# Editing an antibody Fv against MutS

The starting design was an antibody Fv set against a helical face and a neighbouring loop of the DNA mismatch repair protein MutS from Acidobacteriota, in a sequence that may represent a single domain.

Target: MTEDEQPVELPIEDSIDLHTFAPRDIPDVVASYLEAAQEAGFEEVRIIHGRGIGVQKERVRGVLEKSALVEAFEEATPDRGGWGATVVRLARLRSS

Starting design: VH: EVQLQQSGPVLVKPGASVKISCKASGYTFTSYFMHWVRQSNGKSLEWIGRIVPESGRASYKHNFKDKASLTVDKSSSTAYMELHSLTSEDSAVYYCARSPKMYWGQGTTLTVSS VL: QAVVTQESALTTSPGETVTLTCRSSTGAITSGQLANWVQEKPDHLFTGLIAGTKNRAPGVPARFSGSLIGDKAALTITGAQTEDEAIYFCALRYILSMVFGGGTKLTVL

Folding the sequences together gives this model.
Amino acid sequence: MTEDEQPVELPIEDSIDLHTFAPRDIPDVVASYLEAAQEAGFEEVRIIHGRGIGVQKERVRGVLEKSALVEAFEEATPDRGGWGATVVRLARLRSS
Amino acid sequence: EVQLQQSGPVLVKPGASVKISCKASGYTFTSYFMHWVRQSNGKSLEWIGRIVPESGRASYKHNFKDKASLTVDKSSSTAYMELHSLTSEDSAVYYCARSPKMYWGQGTTLTVSS
Amino acid sequence: QAVVTQESALTTSPGETVTLTCRSSTGAITSGQLANWVQEKPDHLFTGLIAGTKNRAPGVPARFSGSLIGDKAALTITGAQTEDEAIYFCALRYILSMVFGGGTKLTVL
């Protein structure tokens, strides 16, 4: 774990791989990614958290359940990562 | 009518700390992020950091993570930035700005004078 | 960290179309780099114009538009007006950060 991990200048894509981030940073990374993805105009994104014993998956789900940016989420289909990824449908950016 | 009302100008000596407030109205405070930005000598803007009001989690530009501390008070819909160990180089106008759909506060002038 | 570069100054006339540009030291600005445009008028009046490269903020006049042109992000003012005289900042949005350019002073004569 890196306590000095800096924000990275990653392009905003319709998926994000969380494996390179420290576990304690995952909630902030997910929240920020969702906001950036909505600004980019994505309607659906995929968050790759890994399969392990499910610790990262639960951290991600905790953020998604509380986020006003999330309309729905579900486990990815097998060809999109299965239980190692979560598919999120984003709320549309409000015009006002 | 979205408004971000910042606290008034501050004059302090080097080494001091100050806390700038940004009171939000006209929208659901916890549904948007709050950014902090400064403008020195009327020149370029520097992004300081942003806070997620729902969780209280903040992210900072590397050079500001020991300079600034971002917090929120959800009950009063107010964001705060505390600036530490001030020097004359920190003299600037500081702004809060909502994201997305950027609304800006009116700015808080900070003067650090020996 | 990326350095964001803008024209330092541009001059236009009322009714003309003017385009301001924004480029990144890290390479081309593509759909994966979210450009934002902010207007500064006298007495530190800041107004967000464009987010997500092309999305006009509520209440912003239709003459302002955002786009990608070549390797750069662009703000185009179609039919400039005298009240558009201002400083315009570009900012590139990343997941956890934002980087501002130096600003373009637009003069409308």

Numbering is sequential along each chain; binder residues are marked VH or VL, and unmarked residues belong to the target. VH R50 formed a salt bridge with target D28, while VL R93 paired with E35 and E39 further along the helix. VL L34 and VL I95 lay between helix and loop, both touching I12. All structures and binding effects here were computed, and however reasonable they look, none was measured.

## Step 1: VH F33M + VL S97G

VH F33M + VL S97G was predicted to be harmless but brought no gain, so it was not kept. Methionine covered A31, S32 and E35 as phenylalanine had, suggesting that this patch did not require a ring. VL position 97 had no steady contact in either form.

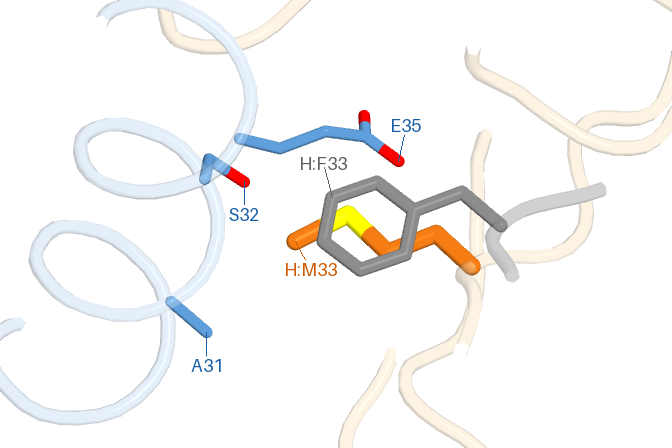
VH F33M beside target A31, S32 and E35, with the old side chain gray, the new one orange and target residues blue. The close-ups each come from a single predicted structure, whose polar contacts are dashed; the text goes by what most predictions agree on, which may be fewer bonds.

## Step 2: VH Y32R + VL I95F

Predicted binding was essentially unchanged by VH Y32R + VL I95F, and the starting design stayed. The phenylalanine retained I12 and Y33 but exchanged L10 and S32 for I16, F21 and V29, apparently an even trade of hydrophobic packing. VH position 32 only grazed the target, before and after.

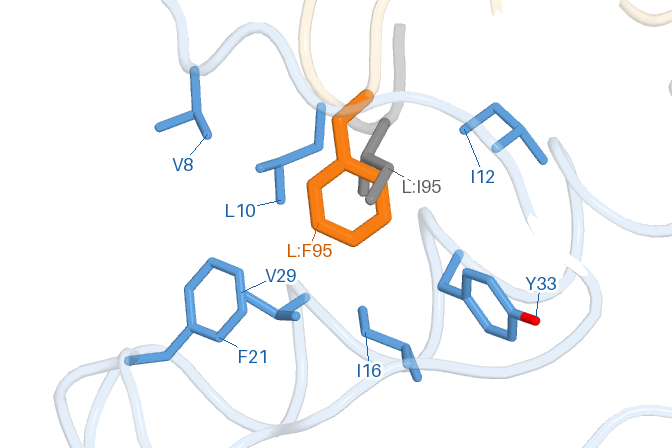
VL I95F among target L10, I12, I16, F21, V29 and Y33.

## Step 3: VH R57G + VH P100K

VH R57G + VH P100K gave a better predicted binder, which became the best design so far. Proline had simply rested against E35 and L93. Lysine kept that packing, reached E39, and added a salt bridge to E35 and a hydrogen bond to Q38. A positive charge beside this acidic stretch plausibly outweighed the loss of the arginine's packing against P27 and D28, though the edits were not tested separately.

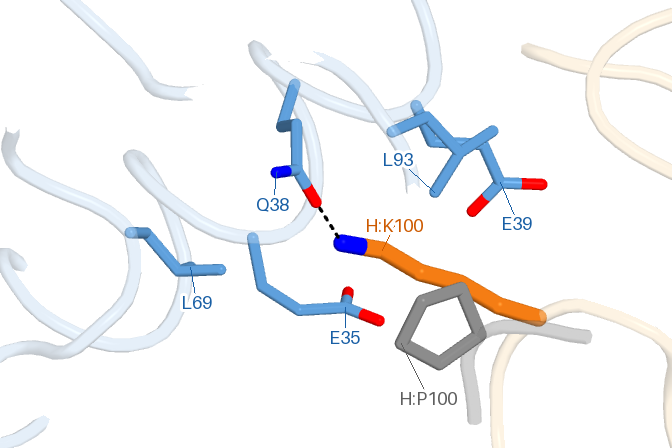
VH P100K with target E35, Q38, E39 and L93.

## Step 4: VL L34V + VL R93F

VL L34V + VL R93F was predicted to be very harmful and was dropped. The complex could not be modelled reliably, so only the old contacts offered clues. Phenylalanine could not replace the arginine's salt bridges to E35 and E39, and valine may have been too short to span I12, E39 and A40 as leucine had.

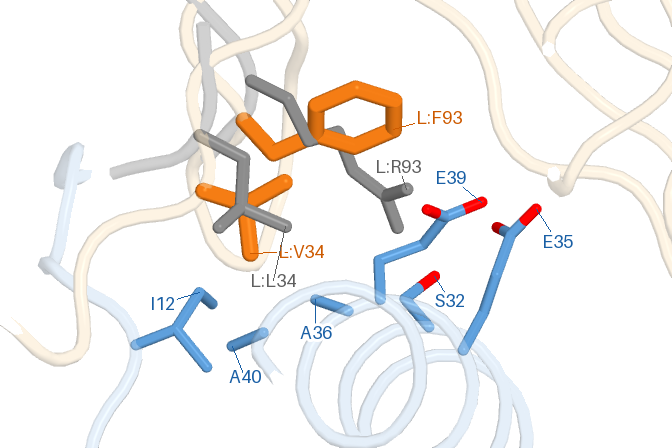
VL L34V + VL R93F with target I12, E35, A36, E39 and A40.

## Step 5: VL L34F + VL I95H

A far poorer predicted binder came from VL L34F + VL I95H, and it was discarded. Its placement was also uncertain. Polar histidine may have suited the isoleucine's largely hydrophobic site around L10, P11, I12 and Y33 badly, or the phenylalanine may have crowded the leucine's place beside I12 and A40.

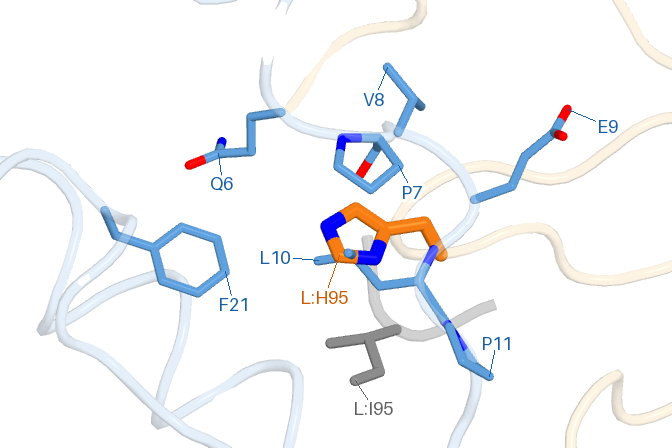
VL I95H, with the variant laid onto the earlier design's pose, near target Q6 to P11 and F21.

## Step 6: VL A51G + VL G52N

The pair VL A51G + VL G52N was predicted to be neutral and was not retained. Alanine had only brushed E39, leaving little to lose. The hydrogen bond from the backbone of VL G52 to E39 gave way to one between asparagine and the backbone of E39, perhaps a fair exchange.

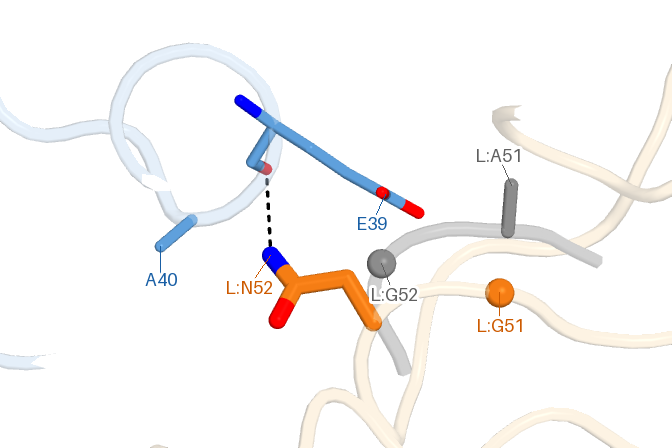
VL A51G + VL G52N beside target E39 and A40.

## Step 7: VL R93Q + VL Y94R

With VL R93Q + VL Y94R, the design was a much poorer predicted binder and was rejected. No dependable arrangement emerged. Glutamine removed the charge that had paired with E35 and E39, and an arginine next door, replacing the tyrosine against E9 and L10, did not rescue it. Together with step 4, this suggested a need for VL R93, although neither step isolated it.

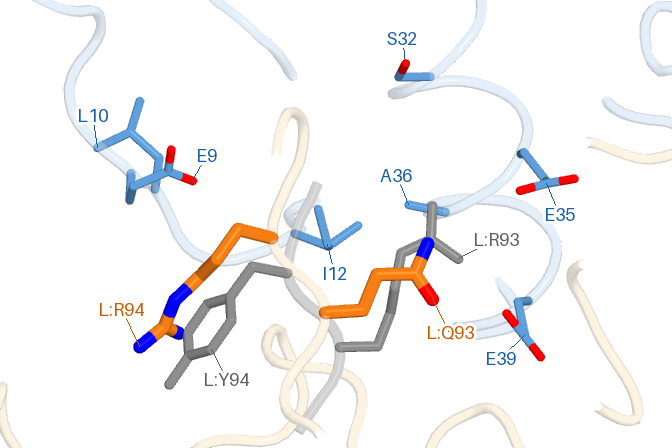
VL R93Q + VL Y94R with target E9, L10, E35 and E39.

## Step 8: VH V52I + VL S31N

VH V52I + VL S31N was predicted to be helpful, and both edits were carried forward. Valine had grazed D28, and the larger isoleucine also brushed A31 and S32. Asparagine touched I12 as lightly as serine had. A snugger fit against the helix was possible, but such faint contacts did not really explain the gain.

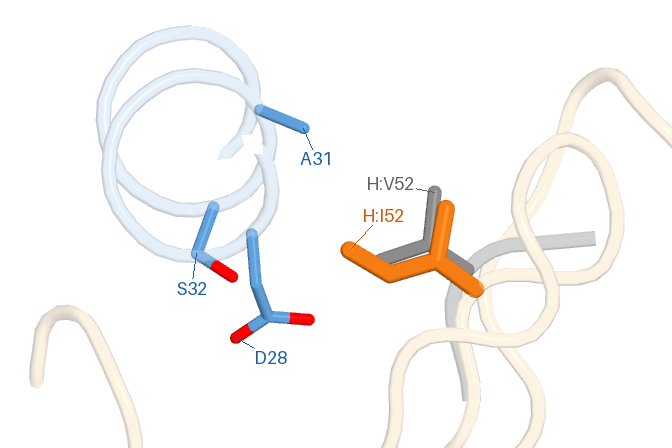
VH V52I beside target D28, A31 and S32.

## Step 9: VL G52H + VL Y94L

Combining VL G52H + VL Y94L made a poorer predicted binder, so neither edit stayed. Histidine added packing against E39 and A40, but leucine held only E9 where tyrosine had also covered L10. Neighbouring VL I95 lost its backbone hydrogen bond with L10 and its packing against L10 and P11. The cost probably lay along this target loop.

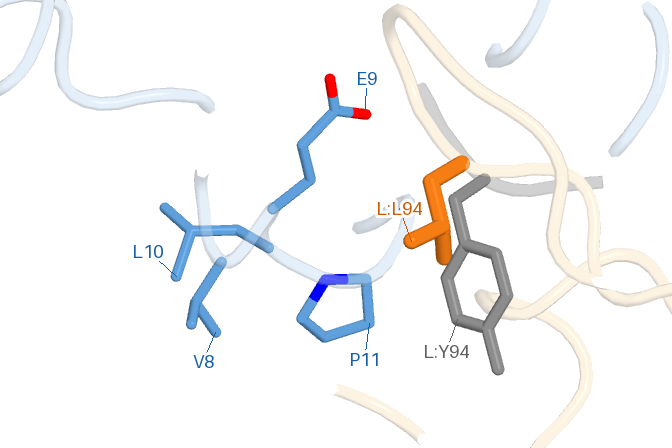
VL Y94L beside target V8, E9, L10 and P11.

## Step 10: VL Y94N + VL L96T

VL Y94N + VL L96T was predicted to be harmful and was set aside. Asparagine kept L10 and hydrogen-bonded to E9, but the smaller, more polar threonine gave up V8 and V29 for L10. Hydrogen bonds from VL A2 to E9 and from VL S97 to V8 also disappeared, losses that the new contacts seemingly could not repay.

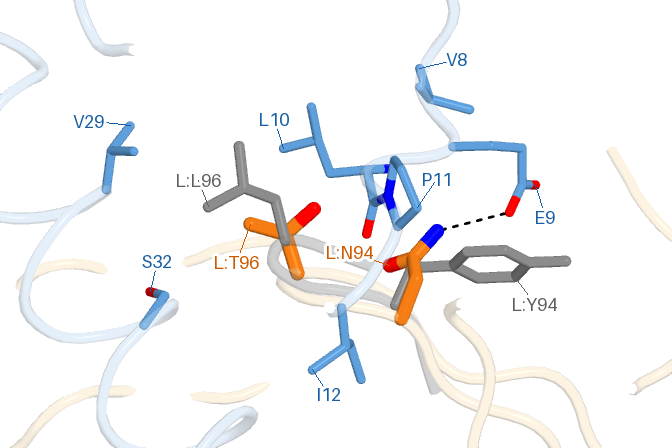
VL Y94N + VL L96T with target V8, E9, L10 and V29.

## Step 11: VH G57H + VH S99R + VL Y94Q

The combination VH G57H + VH S99R + VL Y94Q was predicted to be strongly harmful and went no further. Histidine leaned against D28, and arginine replaced the serine's hydrogen bond to E35 with a salt bridge to E39. However, VH K100 lost its packing against E35, the glutamine missed L10, and VL I95 again lost its backbone bond to L10. The added charge may have come at the expense of fit.

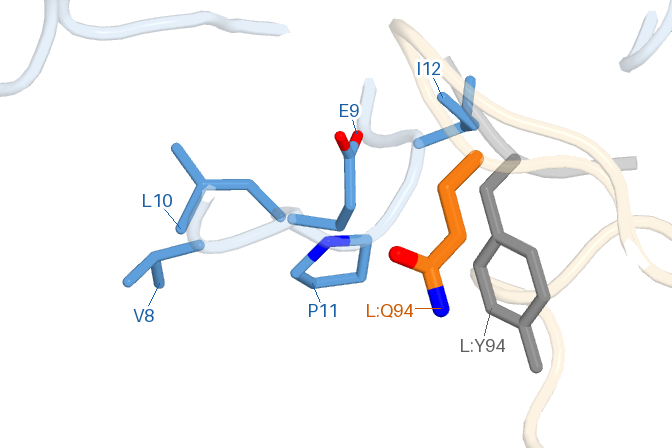
VL Y94Q alongside target V8 to I12.

## Step 12: VL R56N + VL S97A

VL R56N + VL S97A left predicted binding about level and was not adopted. VL position 56 had no steady contact with either side chain. Alanine replaced the serine's hydrogen bond to the V8 backbone with packing against V8, so the hydroxyl appeared dispensable.

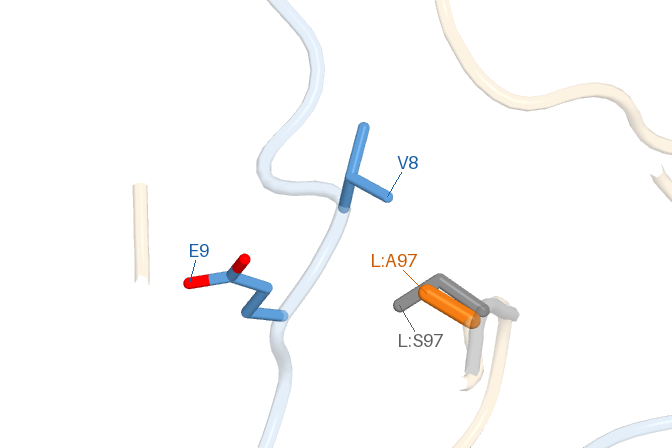
VL S97A beside target V8 and E9.

## Step 13: VH K101H + VL I95M

The variant with VH K101H + VL I95M was a poorer predicted binder and was abandoned. Methionine reached I16 and F21 but let go of L10, P11 and I12, including the backbone bond to L10. The salt bridge from VH R50 to D28 also went. These losses seemed a likelier cause than the lysine's vanished, glancing contact with S95 and S96.

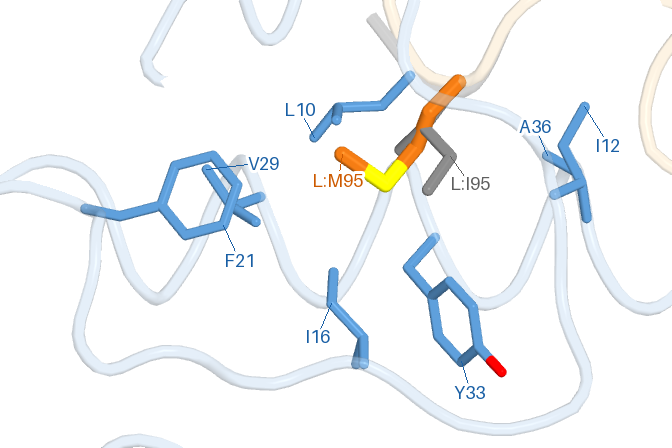
VL I95M among target L10, I12, I16, F21 and Y33.

## Step 14: VH K101L + VL Y94G + VL L96F

VH K101L + VL Y94G + VL L96F was predicted to be helpful and became the best design so far. Phenylalanine kept V29 and exchanged V8 for F21 and S32. Glycine only skimmed L10, I12 and A36, and VH L101 had no steady contact. Around D28, a hydrogen bond from VH S55 replaced the VH R50 salt bridge, while E35 lost its bond to VH S99 and its packing with VH K100. Aromatic packing may have outweighed these losses, perhaps helped by the freedom glycine gave the binder loop.

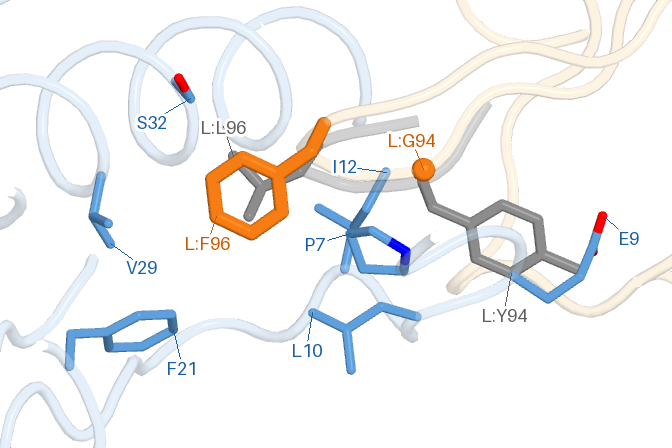
VL Y94G + VL L96F with target L10, I12, F21, V29 and S32.

## Step 15: VL R56H + VL S97R

VL R56H + VL S97R was predicted to be harmless, with no benefit to carry forward. VL position 56 still lacked a steady partner. Where serine had brushed P7 and V8, arginine lay against D4 and hydrogen-bonded to its backbone. Contact so near the end of the target chain, which may be mobile, apparently added little.

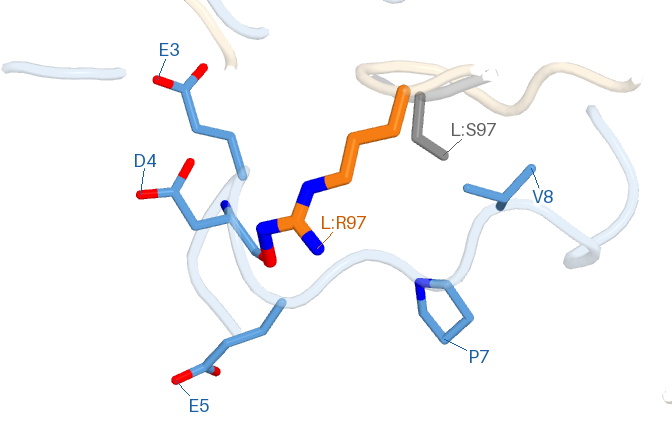
VL S97R near target E3, D4, E5, P7 and V8.

## Step 16: VL G52K + VL F96Y

VL G52K + VL F96Y produced a far poorer predicted binder and was discarded. There was no trustworthy model of its contacts. The tyrosine's hydroxyl may have been unwelcome beside F21 and V29, or lysine may have been too large where the glycine backbone had bonded to E39.

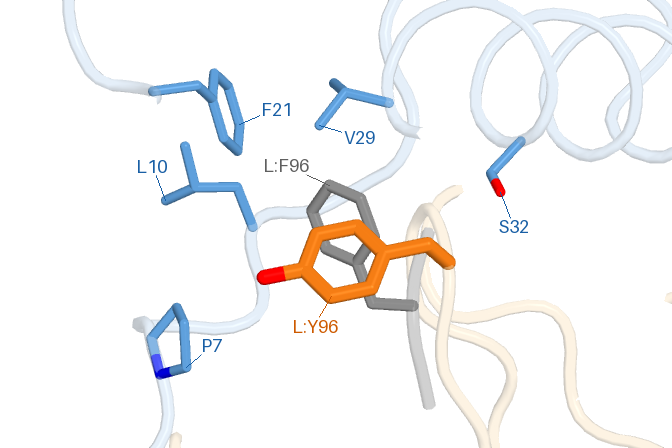
VL F96Y with target P7, L10, F21, V29 and S32.

## Step 17: VL G32M + VL Q33Y

A better predicted binder resulted from VL G32M + VL Q33Y, and both edits were kept. The glycine's backbone bond with I12 gave way to methionine packing along E9, L10 and P11. Tyrosine lost the glutamine's hydrogen bond to E9 and only grazed E9 and I12. Elsewhere, VH R50 regained D28 as VH I52 and VH S55 released it, VH Y32 bonded to the S96 backbone, and VH E54 met K66. Broader coverage of the target loop plausibly contributed.

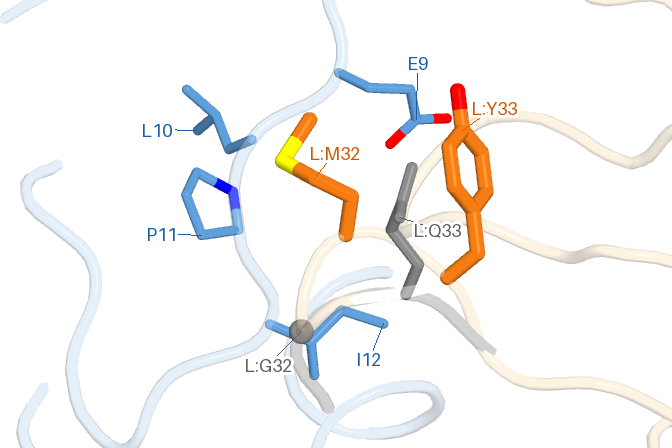
VL G32M + VL Q33Y beside target E9, L10, P11 and I12.

## The final design and what the target favored

The best design overall came from step 17 and was a far better predicted binder than the start, with a confidently modelled interface. It carried VH V52I + R57G + P100K + K101L and VL S31N + G32M + Q33Y + Y94G + L96F.

Final design: VH: EVQLQQSGPVLVKPGASVKISCKASGYTFTSYFMHWVRQSNGKSLEWIGRIIPESGGASYKHNFKDKASLTVDKSSSTAYMELHSLTSEDSAVYYCARSKLMYWGQGTTLTVSS VL: QAVVTQESALTTSPGETVTLTCRSSTGAITNMYLANWVQEKPDHLFTGLIAGTKNRAPGVPARFSGSLIGDKAALTITGAQTEDEAIYFCALRGIFSMVFGGGTKLTVL

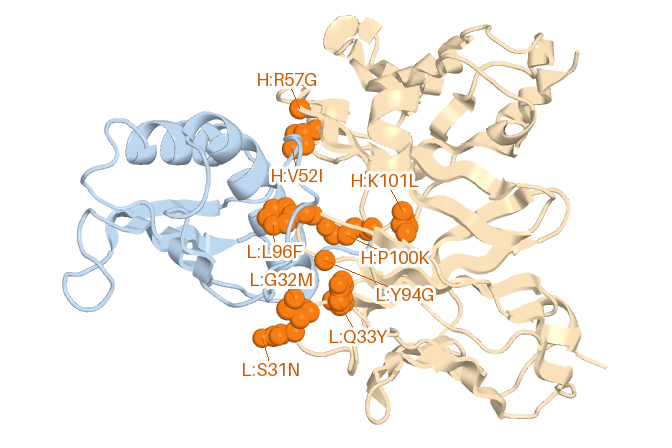
The final complex, with the target pale blue, the binder pale orange and side chains that differ from the start as orange spheres.

Because edits always came in groups, preferences at single positions remained inferences. Along the acidic helix, the predictions favored well-placed positive side chains: VL R93 against E35 and E39, VH K100 against E35 and, less consistently, VH R50 against D28. Between helix and loop they favored hydrophobic ones, with VL L34 and VL I95 around I12 and VL F96 against F21 and V29. VL M32 and backbone hydrogen bonds completed the contact along target E9 to I12. VH position 33 accepted methionine, and VL positions 56 and 97 tolerated every replacement tried.

The predictions disfavored designs that replaced VL R93, resized VL L34, put polar groups at VL positions 95 or 96, or placed histidine or lysine at VL position 52. At VL position 94, glycine was the only replacement found in an improved design. Poorer predicted binders repeatedly lost contacts with the loop around target L10, so that hold was one to preserve, even when a new salt bridge was available elsewhere.